The target was a putative DnaA homologue from Ichthyocystis.

Target sequence: MQQSILDISTGCKLTLGNFFVGQNKELVESINNIRGESFSSLGLYLFGAPGCGRTHLLLASIQGVSNTAYIDAVKDKHLRTKIGSSNIIAIDNIDRLSPGGQIKLFNWFNRASQQRIRFILSGNKAPLFMRLREDLRTRVATLLAFPVHPLSDDQKVEVVKKYAQDRGINLKESTVIYLLNHVDRNLSNLIDWLNRLDHLSLSKKKNITAHFVRAAIESQKSQDVVD

Starting nanobody, numbered sequentially along the chain: DVQLVESGGGLVQAGGSLGLSCAASGTIIRIFSMGWYRQAPGKQREMVATSYSDGAAYYADSAKGRFTISRDNAKNTVYLQMNSLKPEDTAVYYCNYLAKTSSGVYRNYWGQGTQVTVSS

Backbone model:
Amino acid sequence: MQQSILDISTGCKLTLGNFFVGQNKELVESINNIRGESFSSLGLYLFGAPGCGRTHLLLASIQGVSNTAYIDAVKDKHLRTKIGSSNIIAIDNIDRLSPGGQIKLFNWFNRASQQRIRFILSGNKAPLFMRLREDLRTRVATLLAFPVHPLSDDQKVEVVKKYAQDRGINLKESTVIYLLNHVDRNLSNLIDWLNRLDHLSLSKKKNITAHFVRAAIESQKSQDVVD
Amino acid sequence: DVQLVESGGGLVQAGGSLGLSCAASGTIIRIFSMGWYRQAPGKQREMVATSYSDGAAYYADSAKGRFTISRDNAKNTVYLQMNSLKPEDTAVYYCNYLAKTSSGVYRNYWGQGTQVTVSS
């Protein structure tokens, strides 16, 4: 089976996050604090639109921390994953939990103080606006809640330019804007395209112009296989 | 099941260099990060360097400019080149992967540790 080692790293493409930690500085500081100050708060709740970096931040929050578990509610809407003796439980996309999954999470909240469990949760809306059971929504509202700030299109242009500059990729702003207008504007997708364009530019010994970008996008469309 | 094995530790004089490596065995579906941590006697384990799949690398302040993390994705191996070693670098060095395996869940995996001792 060709898939015994699959798809290393593609879900973690926020390579410029450290340059933009400042927009999420309080959030990053709170993640560091909750790891070390476990008895003062039950946890964090991150909210924002899909693709804003919530999954990256959840995985980053448990990196190198003992007794942790990560659950994606999209893939485990009933919370069937066993958490064992985990002290930090990261649950992505809690807005996608089934009614049974919501009851289970509520029960985990009830036991959290006694069992020294802390939560790092993500969802699509601020706690008061979530479409969840009232008892669970009230519990989530007791967590430190942070919006994950999406970048404006102007900020995305700045990030892509900085990324290119740091890697020696020659790009004019007009070419960056062209890219934004012709592919998914998700920052991770933009960075993936930039890396692809850099590789193509080096192999073909051509500058990355808007025309070059257009040709690369058209070529990718003809080679894509929908799974 | 995934096992991580560190190698390359040892005794070195201050100012010297050591290279550490950490190879993963078993089936890994997706890696979030590969990194190096260390624990000196009587201290808590601390991050030294972390490598993400996109090539980004992050270092503790104490390691910046002296240590270089690198990776070989084909071998699922992470390296730490340590230069200009100081006695305060003496510690057990652990590799860590945050990775998704056949279980389908992301977990932290740790190596057994390798001792680095820097004599003055």

All structures and binding effects described here were computed rather than measured.

The first mutant paired R30S in the nanobody's CDR1 with S53I in CDR2 and was predicted to weaken binding greatly. R30 had only grazed target D7, and S53 had no stable partner. The mutant could not be placed reliably on the target, which those sparse contacts did not explain. The starting design remained the incumbent.

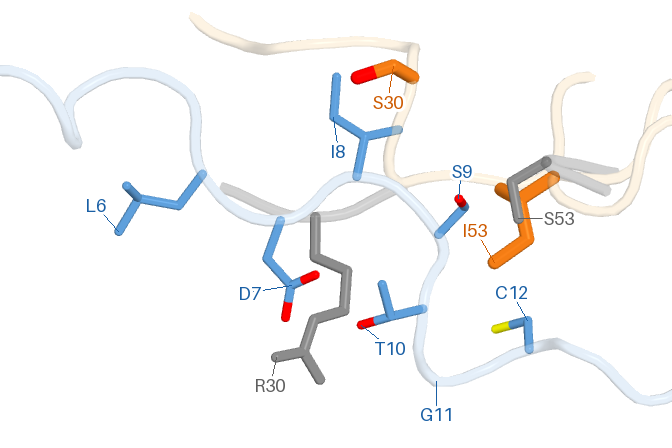
S53I and R30S overlaid on the earlier pose near target L6 through C12, with old side chains gray, new ones orange and target residues blue. Throughout, dashed lines are the polar contacts of just the one model drawn; only those that persist from model to model count as bonds in the text.

Combining R30S with D54N in CDR2 gave a large predicted loss. D54 had made a backbone hydrogen bond to target R167, and the mutant had no dependable binding mode. Suspicion fell on R30S, shared with the previous mutant, although it was never tested alone.

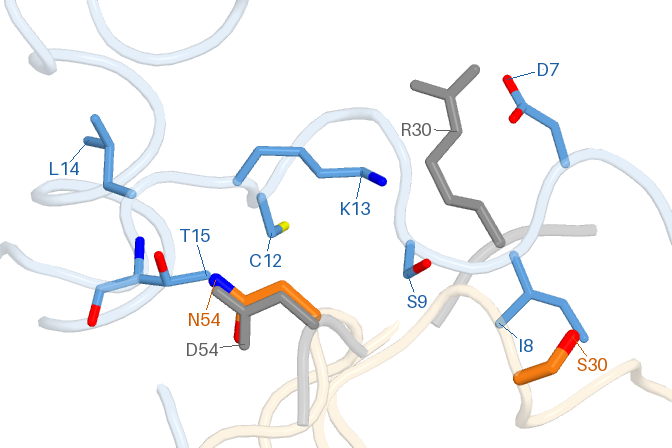
D54N and R30S overlaid on the earlier pose near target D7, C12 and K13.

I31M in CDR1 with Y106W in CDR3 was predicted to weaken binding sharply. I31 had no lasting contact, while Y106 had rested against target L59 and Y70. With no credible model of the new complex, the damage could not be assigned to either swap.

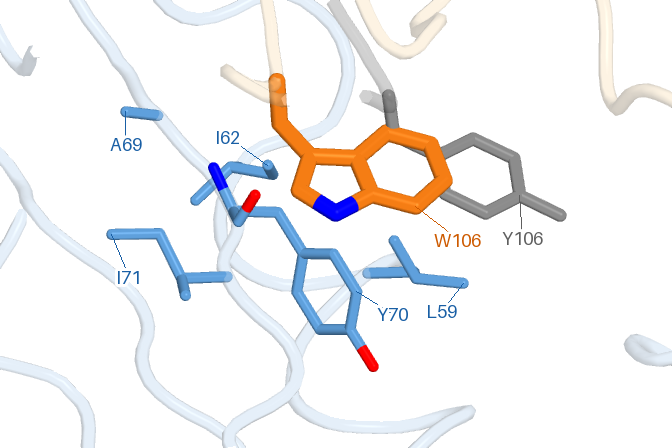
Y106W overlaid on the earlier pose beside target L59, I62 and Y70.

Y58N in CDR2 with Y106W produced a predicted gain. The nanobody shifted, and W106 lay against target L59 and Y70 as the tyrosine had. Y58 had touched and hydrogen-bonded to target N18, whereas N58 had no steady partner in this model. The N18 contact thus seemed dispensable, and the tolerance for tryptophan cast suspicion on I31M in the previous mutant. This design became the incumbent, carrying both swaps forward.

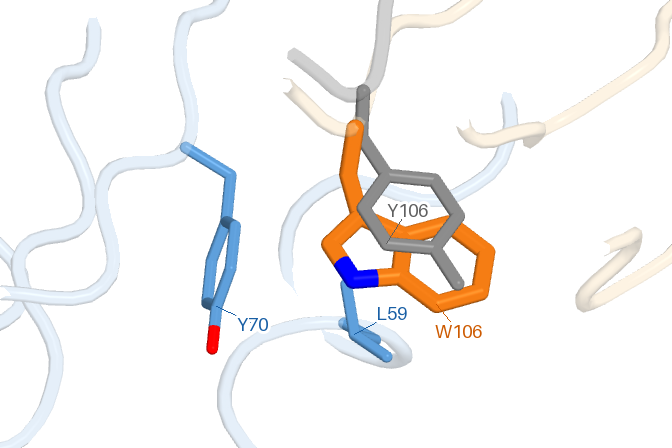
Y106W with target L59 and Y70.

The CDR2 swaps S53R and A57L brought a large predicted loss. Neither original residue had engaged the target consistently, and the mutant's placement was uncertain. Both bulkier replacements for S53 had now accompanied losses, so the loop may need a small residue there, but each had come with another swap.

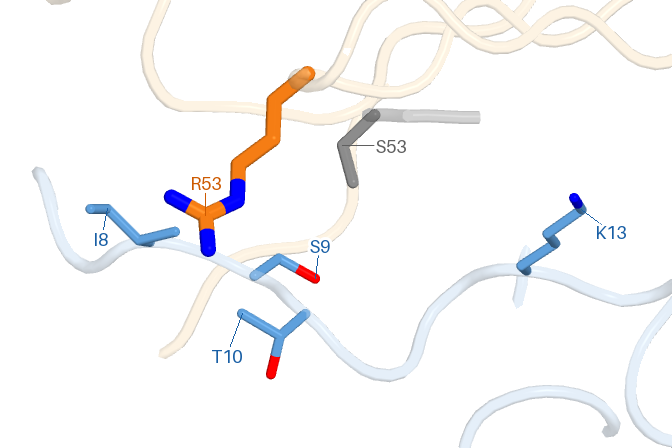
S53R near target I8, S9, T10 and K13.

Together, F32I in CDR1 and N108L in CDR3 were predicted to weaken binding severely. F32 had sat against target H56, L59, A60 and Q63. N108 had nestled against target G64 and hydrogen-bonded to T68 and the backbone of I62, G64 and V65. No reliable pose emerged. Isoleucine lacks a broad aromatic face and leucine's side chain cannot hydrogen-bond, so either swap could have been responsible.

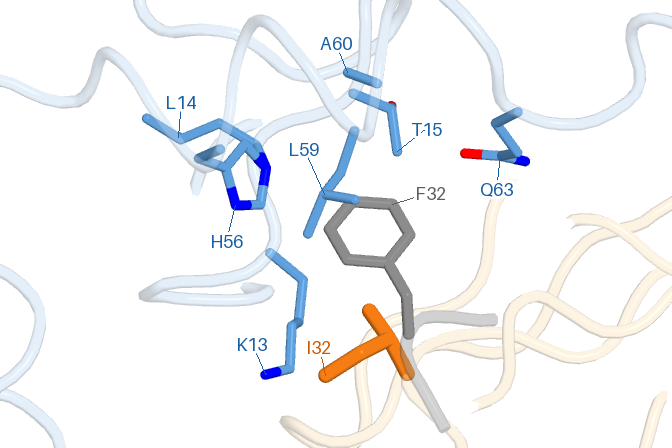
F32I overlaid on the earlier pose beside target H56, L59, A60 and Q63.

For S33K in CDR1 with D54Y, the result was a large predicted loss. S33 had lain against target Q63, while D54 had no persistent contact in the incumbent. The mutant found no convincing position. A long lysine might have crowded Q63, though the tyrosine's effect could not be separated.

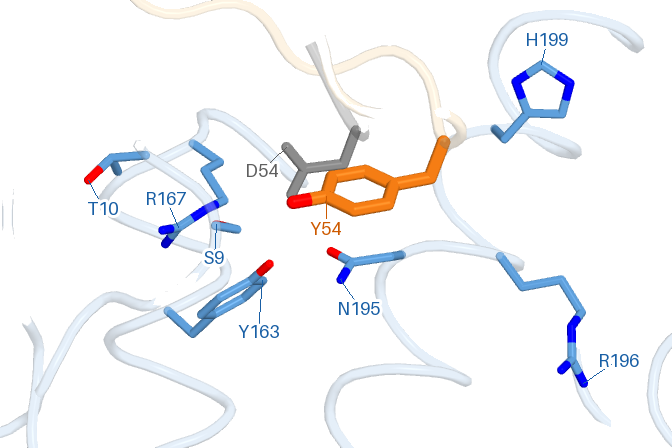
D54Y near target Y163, R167 and N195.

D54N with K100E in CDR3 was predicted to strengthen binding greatly. K100 had held a positive charge close to target K75, and glutamate plausibly relieved that repulsion, although it made no steady contact in this model. N54 only brushed target C12. The nanobody repositioned, its N96 gained a hydrogen bond to target Q63, and its G104 and W106 formed backbone-to-backbone hydrogen bonds with target D72 and Y70, respectively. Both swaps joined the incumbent.

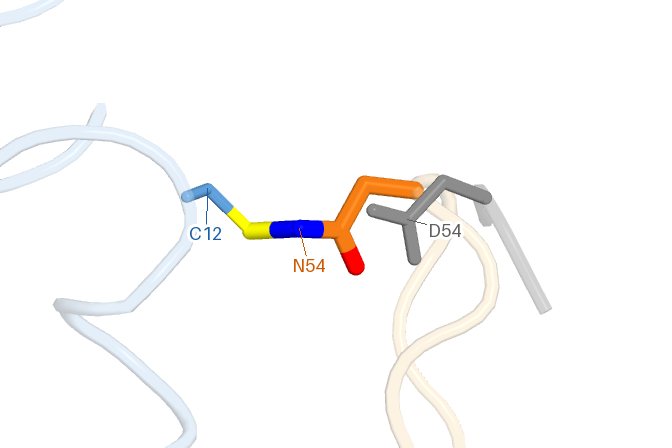
D54N near target C12, with the old binder overlaid on the new pose.

The lone reversion W106Y yielded a predicted gain. Tyrosine kept the packing against target L59 and Y70 and the backbone pairing with Y70. As the pose adjusted, binder N54 gained a backbone hydrogen bond to target N195, and binder N96 lost its bond to target Q63. The smaller ring may have let the nanobody seat better, which suggested that Y58N had driven the gain it shared with Y106W. The new incumbent carried D54N, Y58N and K100E.

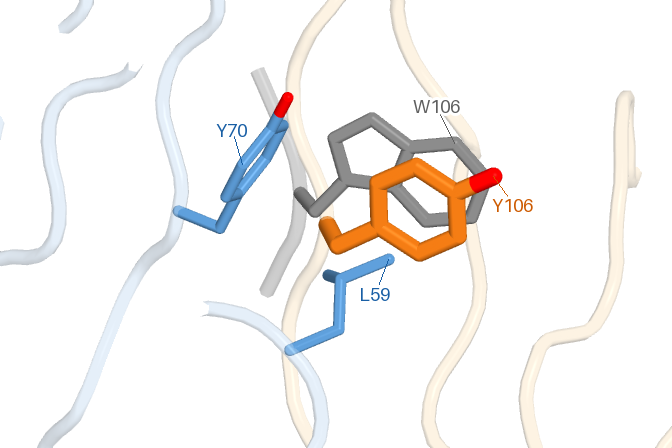
W106Y with target L59 and Y70.

Another reversion, N54D, left predicted binding essentially unchanged. The backbone bond to target N195 disappeared, as did binder S33's contact with target Q63, so neither seemed critical. This pointed to K100E as the likelier source of the earlier large gain. The incumbent kept N54.

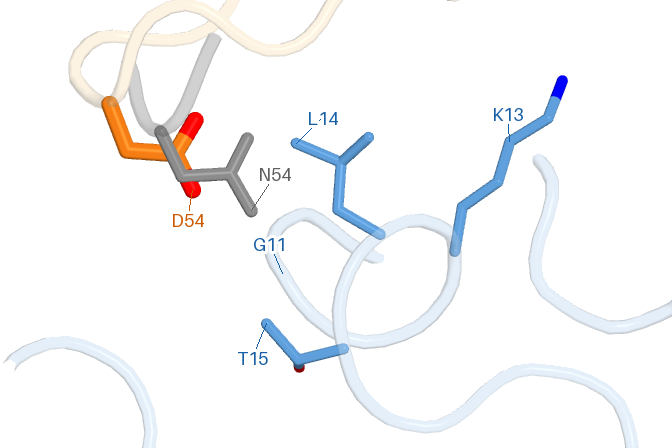
N54D near target G11, K13, L14 and T15.

Y52R in CDR2 and N96H in CDR3 were together predicted to weaken binding. Both original residues had only skimmed the target. In a shifted pose, R52 formed a salt bridge with target D192 and a hydrogen bond to H56, while H96 pressed against target Q63 and G64 and bonded to the G64 backbone. Target Q63 lost its hydrogen bond with framework residue Y37 and gained one with binder S33. The added contacts did not explain the loss, and neither swap was kept.

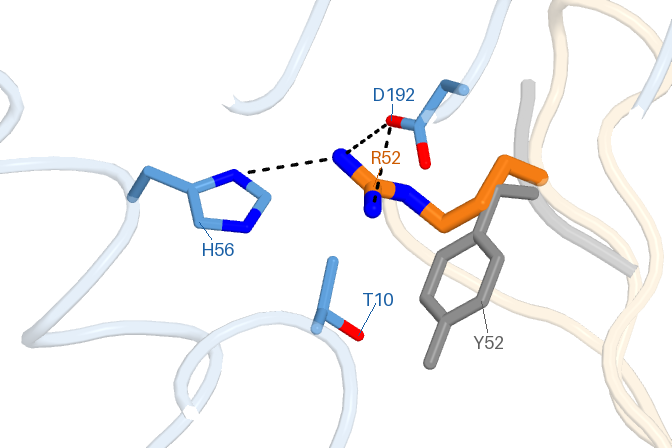
Y52R with target T10, H56 and D192, the old binder overlaid on the new pose.

N54L, paired with L98F in CDR3, led to a predicted loss. L54 gave up the bond to target N195 and just reached D192. F98 met target L59, I62 and Q63 as leucine had, but the nanobody moved and its F32 lost touch with target A60. Since the N195 bond had seemed expendable, the likelier cause was a ring too bulky for position 98, though neither swap was isolated.

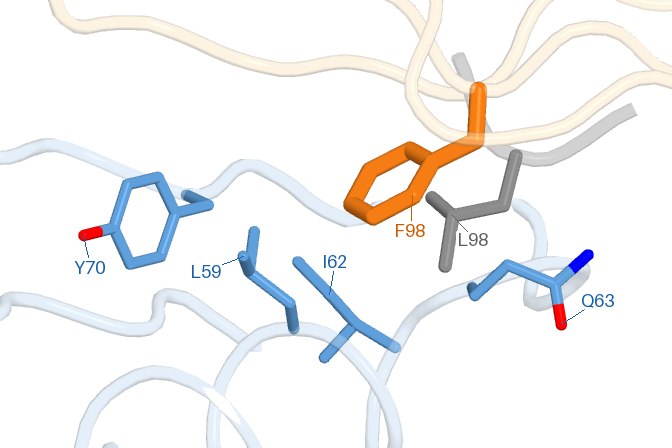
L98F among target L59, I62, Q63 and Y70.

With A99I and E100M in CDR3, binding was predicted to weaken. Position 99 had no regular partner before or after. In the incumbent's model, E100 formed a salt bridge with target K75, which neutral methionine could not replace, and binder F32 again lost target A60. A negative charge therefore seemed useful beyond simply removing the lysine, although A99I may have contributed.

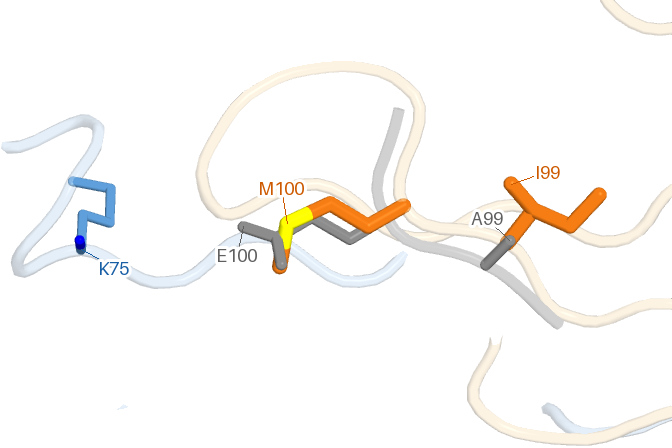
E100M and A99I with target K75.

Y52N alone made no appreciable difference to predicted binding. The tyrosine's glancing contact with target Q63 vanished and the pose shifted. Binder S33 replaced Y37 as a hydrogen-bond partner of Q63, and binder N54 lost its bond to target N195. The ring at position 52 seemed unnecessary, and the same exchange at Q63 was thus unlikely to explain the loss with Y52R and N96H. The incumbent stood.

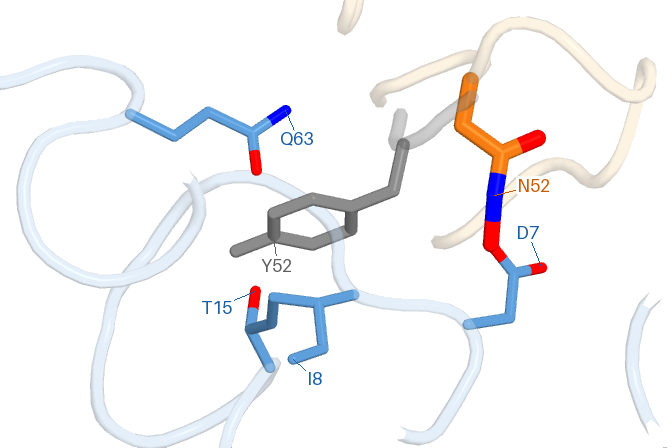
Y52N near target D7, I8, T15 and Q63.

The single swap N108K caused a large predicted loss. N108 had hydrogen-bonded to target T68 and the backbone of I62, G64 and V65, and with lysine no trustworthy complex formed. A compact amide can both donate and accept hydrogen bonds at close range. Neither lysine nor the leucine tried earlier can reproduce that, which probably made asparagine hard to replace.

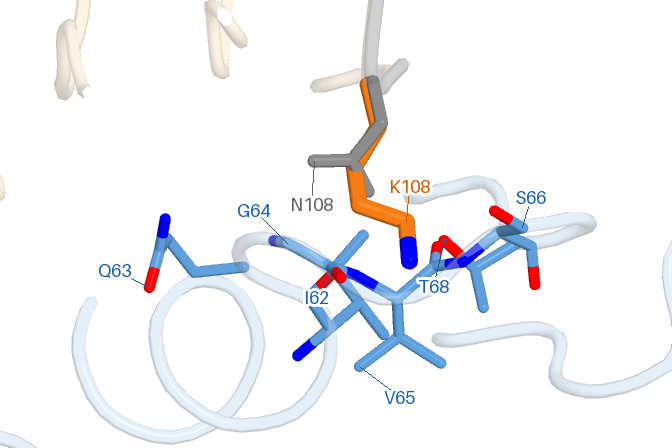
N108K overlaid on the earlier pose beside target I62, G64, V65 and T68.

The best design overall was the incumbent carrying D54N, Y58N and K100E, a large predicted gain over the start.

Final sequence: DVQLVESGGGLVQAGGSLGLSCAASGTIIRIFSMGWYRQAPGKQREMVATSYSNGAANYADSAKGRFTISRDNAKNTVYLQMNSLKPEDTAVYYCNYLAETSSGVYRNYWGQGTQVTVSS

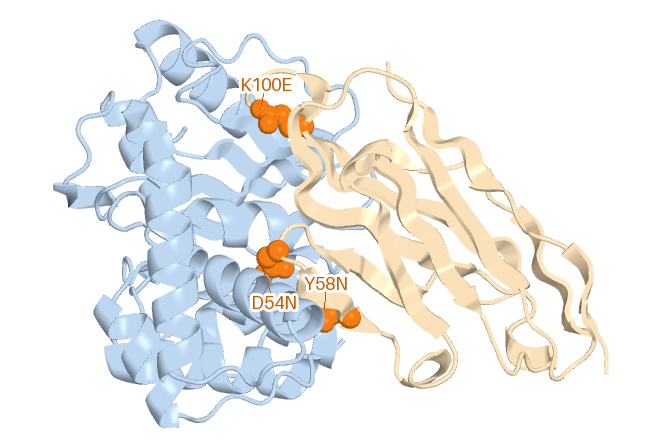
The final complex, with the target pale blue, the binder pale orange and the side chains of D54N, Y58N and K100E as orange spheres.

The predictions favored a binder centered on the target's surface from L59 to K75. Asparagine was preferred at binder position 108, bonding to the target backbone around G64. Binder F32, L98 and Y106 supplied hydrophobic packing around target L59, with tyrosine preferred to tryptophan at 106, and framework Y37 and W110 covered target G64. The backbone of binder G104 and Y106 paired with target D72 and Y70, while binder V105 and R107 reached target T81 and K82. Glutamate appeared best at binder 100, opposite target K75. At binder 58, asparagine, which hydrogen-bonded to target D7 in the final model, seemed better than tyrosine. Binder position 52 accepted tyrosine or asparagine, and 54 accepted aspartate or asparagine.

The predictions argued against lysine at binder 108 and probably at 100. Less certainly, because those swaps came in pairs, they disfavored replacing R30, I31 or F32 and adding bulk at S33, S53 or L98.